# Mutating a nanobody against a Reelin domain-containing protein

The target is a Reelin domain-containing protein from Delphacidae.

Target sequence, possibly a single domain: MAVKFVLFGSLLCLSIVQRVHSFATGAPTGACQDLVPQHGVDGQKSASPYVIQPALTKIKPGGKTEIVIFAPKRQSFKGFIVQARVGEIPYGTFEPSSQYSLLDCSNGKRNTATHKNADEKQNVTLVWTAPAKLRESVKFTATVAKNGGEFWIAQKSVPVQIQ

Starting nanobody, numbered sequentially along the chain: QVQLQESGGGLVQAGGSLRLSCAASGSTSGILFMGWYRQAPGKEREFVAAIHRDGIPQYADSVKGRFTISRDNAKNTVYLQMNSLKPEDTAVYYCAVYKLGGTLKEYWGQGTQVTVSS

All structures and binding effects described here are predicted by computation and have not been measured in a laboratory.

## I56R

Problem: How does the starting design, the first incumbent, respond to I56R in CDR2?

Solution: Predicted binding is greatly reduced, so the incumbent stays. I56 rests against target T57 and V158, whereas arginine only grazes target V51 in a shifted pose. A long, charged side chain probably makes a poor substitute for compact hydrophobic packing.

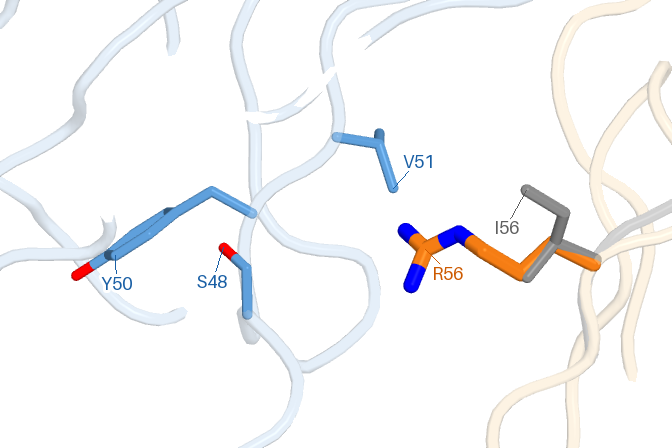
I56R near target S48, Y50 and V51, with the old binder laid onto the new pose, the old side chain gray, the new one orange and target residues blue. Only one of the repeated predictions is pictured each time, with dashes for its possible hydrogen bonds; the description keeps to bonds found in a majority of the models.

## L32I

Problem: Does moving a side-chain branch, as L32I does in CDR1, matter?

Solution: The mutant is superior by the score and becomes the incumbent. Both isomers touch target A55, while target K73 trades packing with binder E106 for packing with the like-charged binder R45. These contacts do not clearly explain the gain.

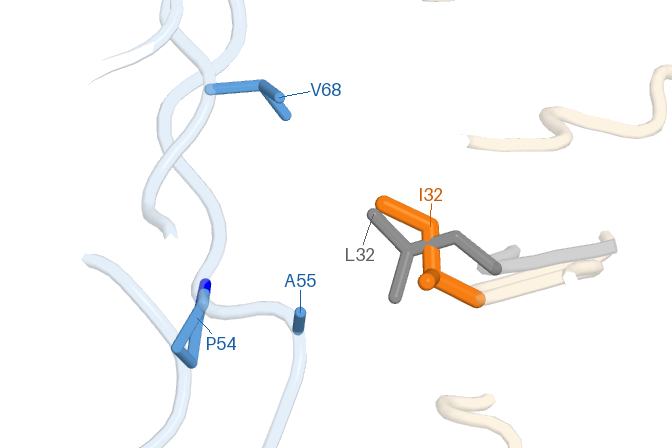
L32I beside target P54, A55 and V68.

## D54E, Y98N and E106D

Problem: What follows from D54E in CDR2 with Y98N and E106D in CDR3?

Solution: The trio is predicted to diminish binding sharply and is dropped. In the incumbent, D54 hydrogen-bonds to target T57, Y98 lies against target F70, and E106 bonds to the backbone of target K73. The mutant has no reliable pose, though altered acid lengths or the missing ring could be responsible.

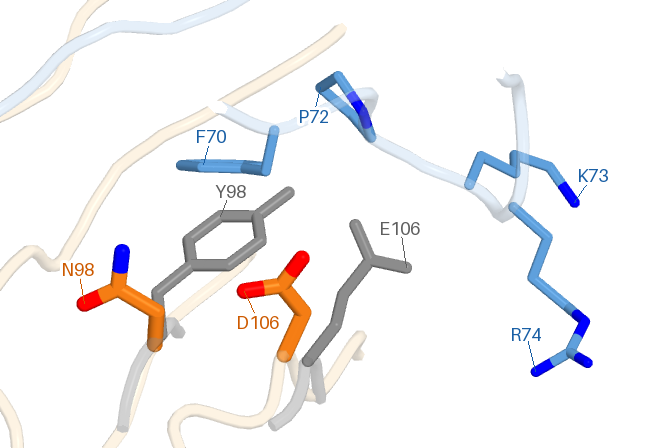
E106D and Y98N laid onto the earlier pose, near target F70, P72, K73 and R74.

## I32M, F33L and R53L

Problem: How do I32M and F33L in CDR1 fare alongside R53L in CDR2?

Solution: Predicted binding is essentially unchanged, and the incumbent remains. M32 reaches target Q53 as well as A55, while L33 keeps target Q53 but loses F70. L53 gives up arginine's hydrogen bond to the target A55 backbone. Gains and losses may cancel.

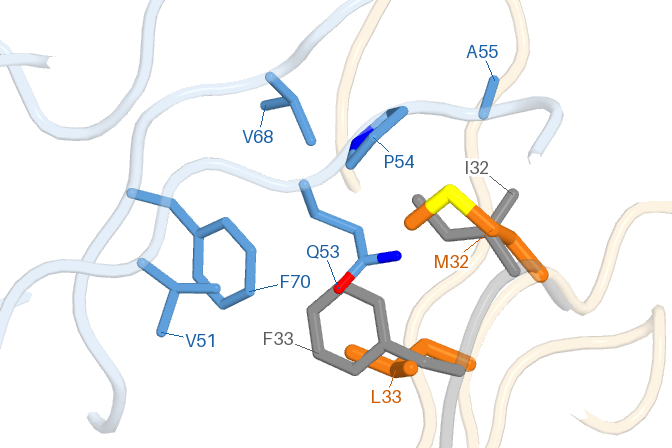
I32M and F33L with target Q53, A55 and F70.

## I32V, F33W and D54E

Problem: What is the effect of combining I32V, F33W and D54E?

Solution: This mutant is far inferior by the score and is set aside. It cannot be placed with confidence. The incumbent's I32 touches target A55, F33 meets target Q53 and F70, and D54 bonds to target T57. D54E is again part of a large loss, but it is never tested alone.

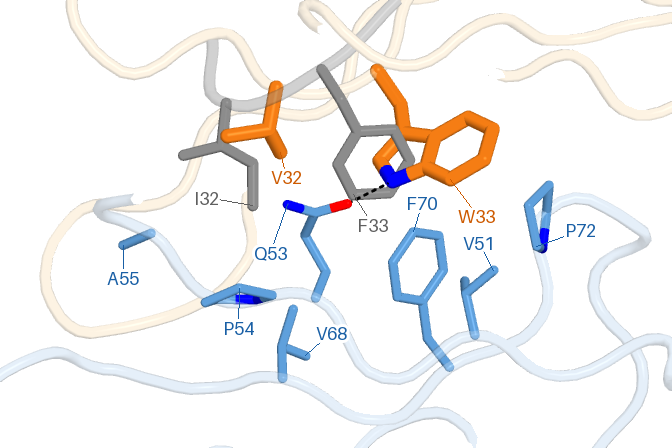
F33W and I32V near target V51, Q53, A55 and F70.

## F33Y, D54Q and Y98W

Problem: How does the incumbent compare with a mutant carrying F33Y, D54Q and Y98W?

Solution: The incumbent is far superior by the score and stays. Y33 adds target V51, and W98 still meets target F70. Q54 retains a hydrogen bond to target T57 but loses the bond to its backbone. The pose shifts and binder I32 leaves target A55, perhaps because the larger side chains need more room.

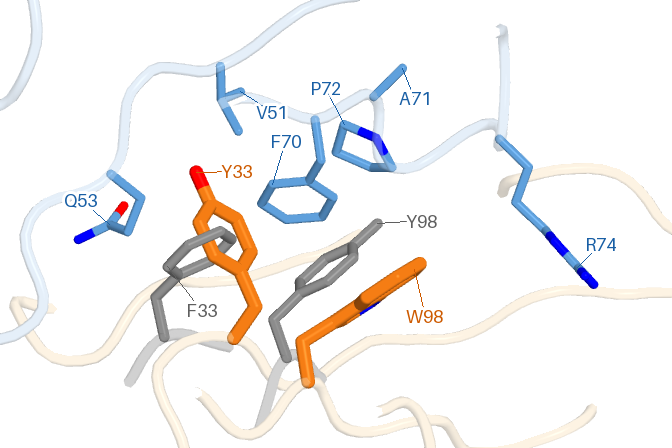
F33Y and Y98W among target V51, Q53, F70 and P72.

## F33R and Y98M

Problem: What happens when F33R and Y98M replace two aromatic rings?

Solution: Predicted binding is reduced, and neither mutation is kept. M98 preserves contact with target F70. R33 leaves that ring, touches target V51 and hydrogen-bonds to target Q53, which loses its bond to binder Q58. The new polar contact may merely replace an existing one.

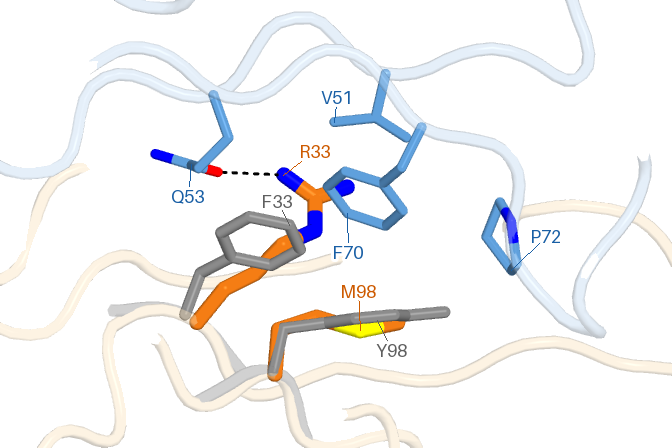
F33R and Y98M beside target V51, Q53 and F70.

## I32L and F33Y

Problem: Where does the reversal I32L, paired with F33Y, leave the design?

Solution: The mutant is about level by the score, so the incumbent holds. L32 touches target A55 as isoleucine does, and Y33 adds target V51 to Q53 and F70. Tyrosine appears tolerable here, suggesting that F33Y alone does not explain the earlier loss with D54Q and Y98W.

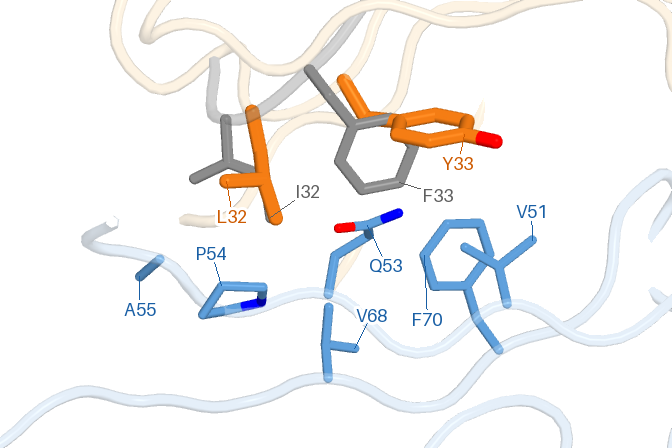
F33Y and I32L near target V51, Q53, A55 and F70.

## Y98F and L104F

Problem: What do Y98F and L104F do in CDR3?

Solution: They are predicted to boost binding, and both join the incumbent. F98 keeps target F70, and F104 keeps leucine's partners, target V68, F70 and N123. The binder's G102 backbone gains a hydrogen bond to target E66. Phenylalanine plausibly suits this largely nonpolar strand surface, although neither mutation can be credited separately.

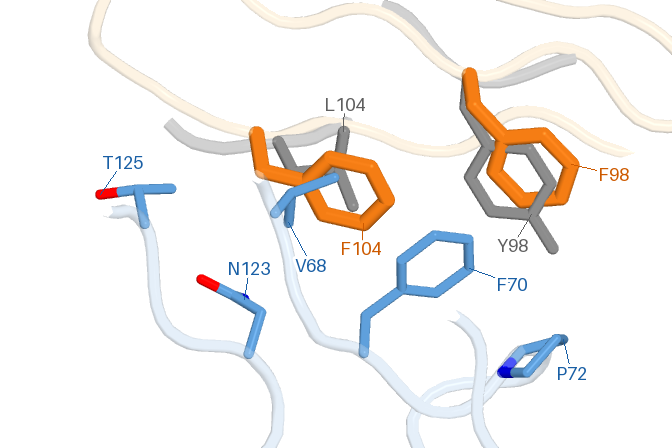
L104F and Y98F with target V68, F70 and N123.

## D54T, F98H and F104E

Problem: How does the interface take D54T, F98H and F104E?

Solution: Predicted binding is severely reduced, and the mutant is discarded. No dependable pose emerges. Histidine and glutamate bring polarity to positions that contact target F70, where burying a charge is probably costly. Threonine may also fail to reproduce aspartate's bonding to target T57.

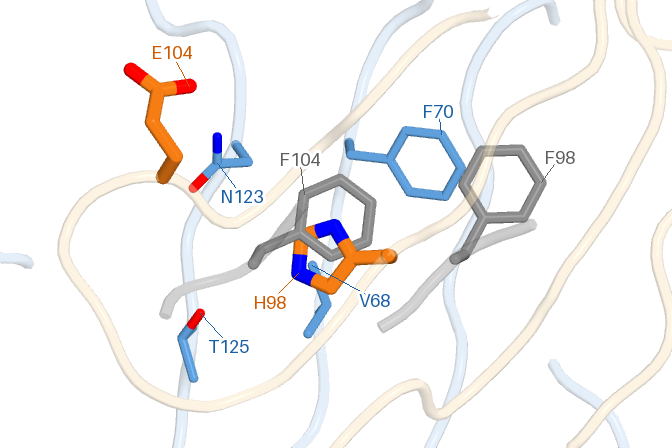
F98H and F104E near target V68, F70, N123 and T125.

## F33G, G102Y and F104L

Problem: What results from F33G in CDR1 with G102Y and F104L in CDR3?

Solution: By the score the mutant is far inferior, leaving the incumbent in place. F33 covers target V51, Q53 and F70, whereas glycine scarcely reaches Q53. Y102 loses the backbone bond to target E66, and L104 keeps phenylalanine's partners. Lost contacts or altered loop flexibility could contribute.

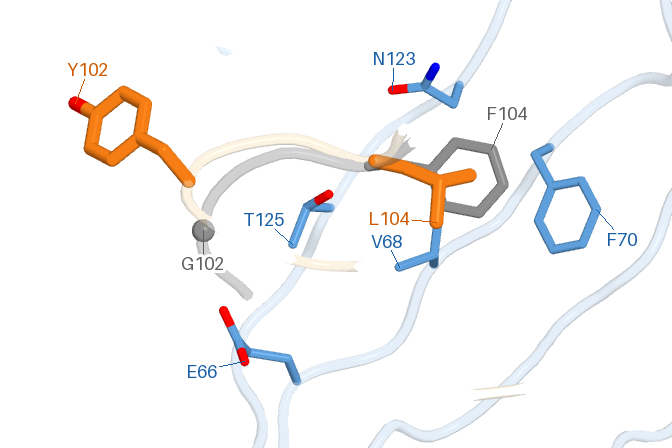
F104L and G102Y beside target E66, V68, F70 and N123.

## I32S and Q58Y

Problem: Which way do I32S in CDR1 and Q58Y in CDR2 move the prediction?

Solution: The pair is predicted to diminish binding greatly and is not retained. The incumbent's I32 touches target A55, and its Q58 bonds to target Q53 and lies against V158. Serine may offer too little nonpolar surface, or tyrosine too much bulk, but the mutant's pose is too uncertain to tell.

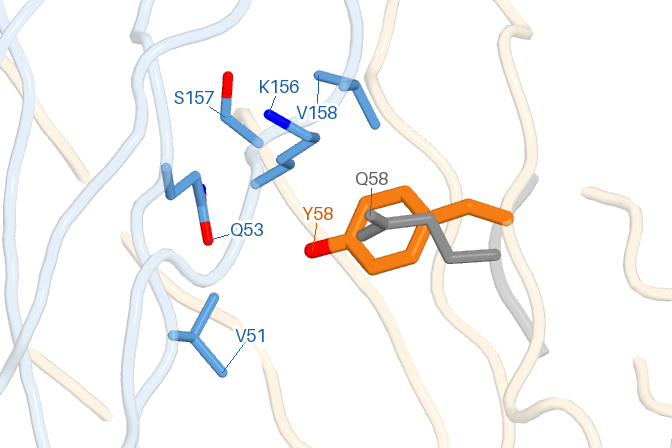
Q58Y among target Q53, K156, S157 and V158.

## I32A

Problem: What does shortening a side chain through I32A do?

Solution: It leaves predicted binding about unchanged, and I32 stays. Alanine still reaches target A55. Binder R53 and D54 lose hydrogen bonds to the target backbone, while binder F33, H52 and L100 gain packing, which may compensate.

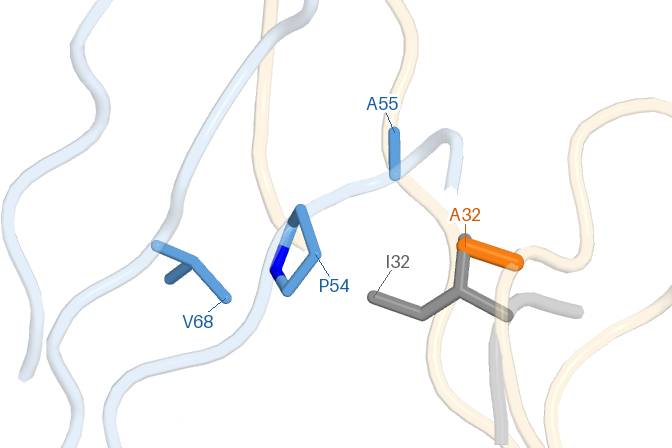
I32A next to target P54, A55 and V68.

## F33A, R53K and F104Q

Problem: How does a mutant with F33A, R53K and F104Q, one in each CDR, compare?

Solution: Predicted binding is improved, making this the incumbent. A33 keeps only target Q53, K53 loses arginine's bond to the target A55 backbone, and Q104 has no lasting target contact. However, the pose shifts: binder I32 gains target Q53 and F70, and binder Y37 in the framework bonds to the target P49 backbone. Removing bulk may allow a better overall fit, though no single mutation is isolated.

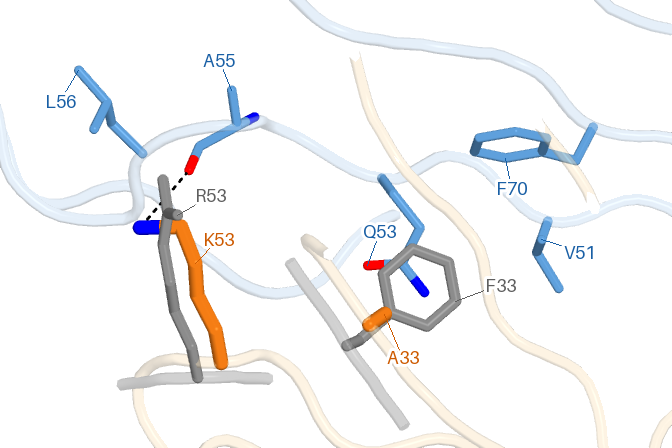
F33A and R53K with target Q53, A55, L56 and F70.

## Q58N

Problem: What comes of shortening a CDR2 amide with Q58N?

Solution: The mutant is inferior by the score, so Q58 is retained. In the incumbent's pose, glutamine hydrogen-bonds to the backbone of target K156, whereas asparagine only rests against target V158. Being one methylene shorter, it probably cannot span the gap.

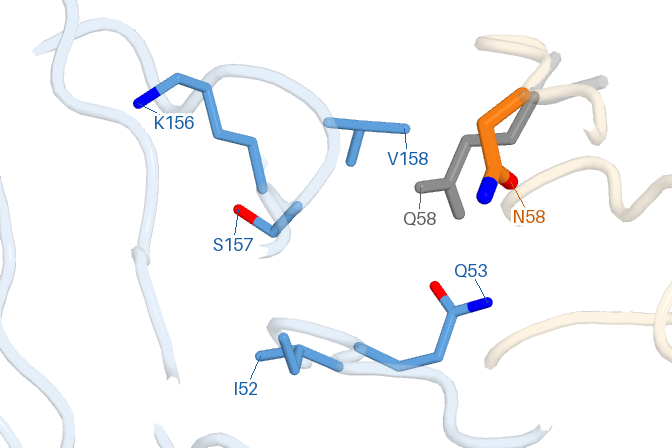
Q58N near target K156, S157 and V158.

## I32L

Problem: How does I32L behave with alanine now at binder position 33?

Solution: Predicted binding is practically unchanged, and the incumbent keeps I32. Leucine retains target Q53, A55 and F70 and adds P54. Meanwhile, binder D54 loses its bond to the target T57 backbone and binder W108 leaves target K73, possibly offsetting the added contact.

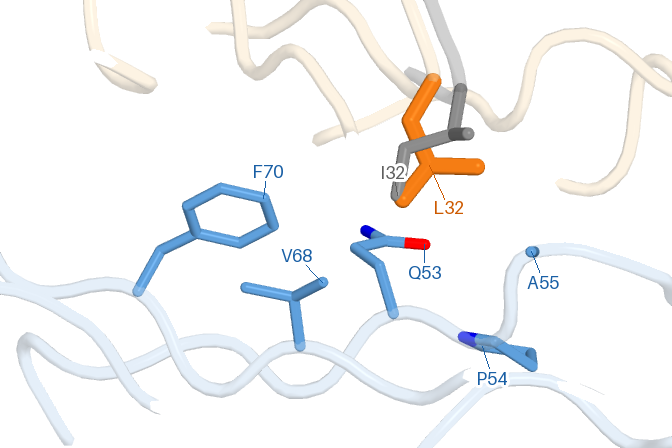
I32L among target Q53, P54, A55 and F70.

## K105T

Problem: What is the outcome of K105T in CDR3?

Solution: The mutation is predicted to diminish binding and is left out. Threonine keeps lysine's packing against target F70 and N123 and even hydrogen-bonds to the latter. Binder L100 gains target V68, but binder I32 loses target Q53 and F70. That lost CDR1 packing may outweigh the gains.

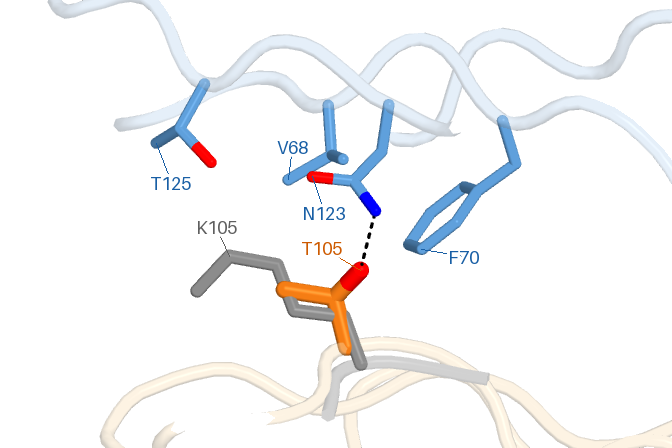
K105T beside target V68, F70, N123 and T125.

## A50K and K105P

Problem: How does the design fare with A50K in CDR2 and K105P in CDR3?

Solution: Predicted binding is greatly reduced, and the incumbent stands. Its A50 only brushes target Q53, while its K105 lies against target F70 and N123. The mutant has no trustworthy pose. Lysine might crowd the interface at position 50, or proline might distort CDR3.

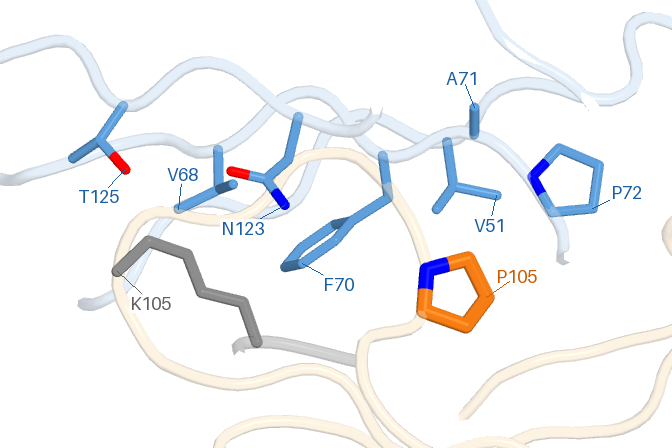
K105P laid onto the earlier pose, near target F70, P72 and N123.

## L32I, F33A, R53K, Y98F and L104Q together

The best design carries these mutations relative to the start. It is far superior to the starting nanobody by the score, and its interface is modelled with confidence.

Final sequence: QVQLQESGGGLVQAGGSLRLSCAASGSTSGIIAMGWYRQAPGKEREFVAAIHKDGIPQYADSVKGRFTISRDNAKNTVYLQMNSLKPEDTAVYYCAVFKLGGTQKEYWGQGTQVTVSS

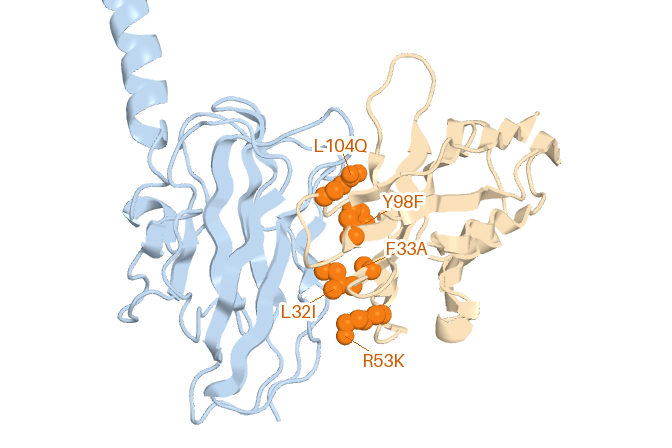
The whole final complex, with the target pale blue, the binder pale orange and side chains that differ from the start as orange spheres.

## What this target wants from a binder

The predictions favor nonpolar packing around target F70, supplied by binder I32 and F98 and joined by K105 and E106. Position 32 also tolerates leucine or alanine in the settings tried. Large side chains are optional at binder positions 33 and 104, where alanine and glutamine serve alongside K53 in the shifted pose.

In CDR2, they favor hydrophobic I56 against target T57 and V158, and a glutamine at 58 long enough to reach the target K156 backbone. Binder H52 bonds to the target P54 backbone, and the short acid D54 to target T57. Every mutant replacing D54 is far inferior by the score, though each carries other mutations. The binder's framework residues Y37, E44, R45, F47 and W108 complete the interface around target P49, V51, P72, K73 and Q75, but alternatives there are untested.

The predictions argue against I56R, Q58N and K105T individually. Less certainly, they argue against combinations that put asparagine or histidine at binder position 98, pair I32S with Q58Y, or pair A50K with K105P. They appear to favor the fit of the whole interface over any one added hydrogen bond.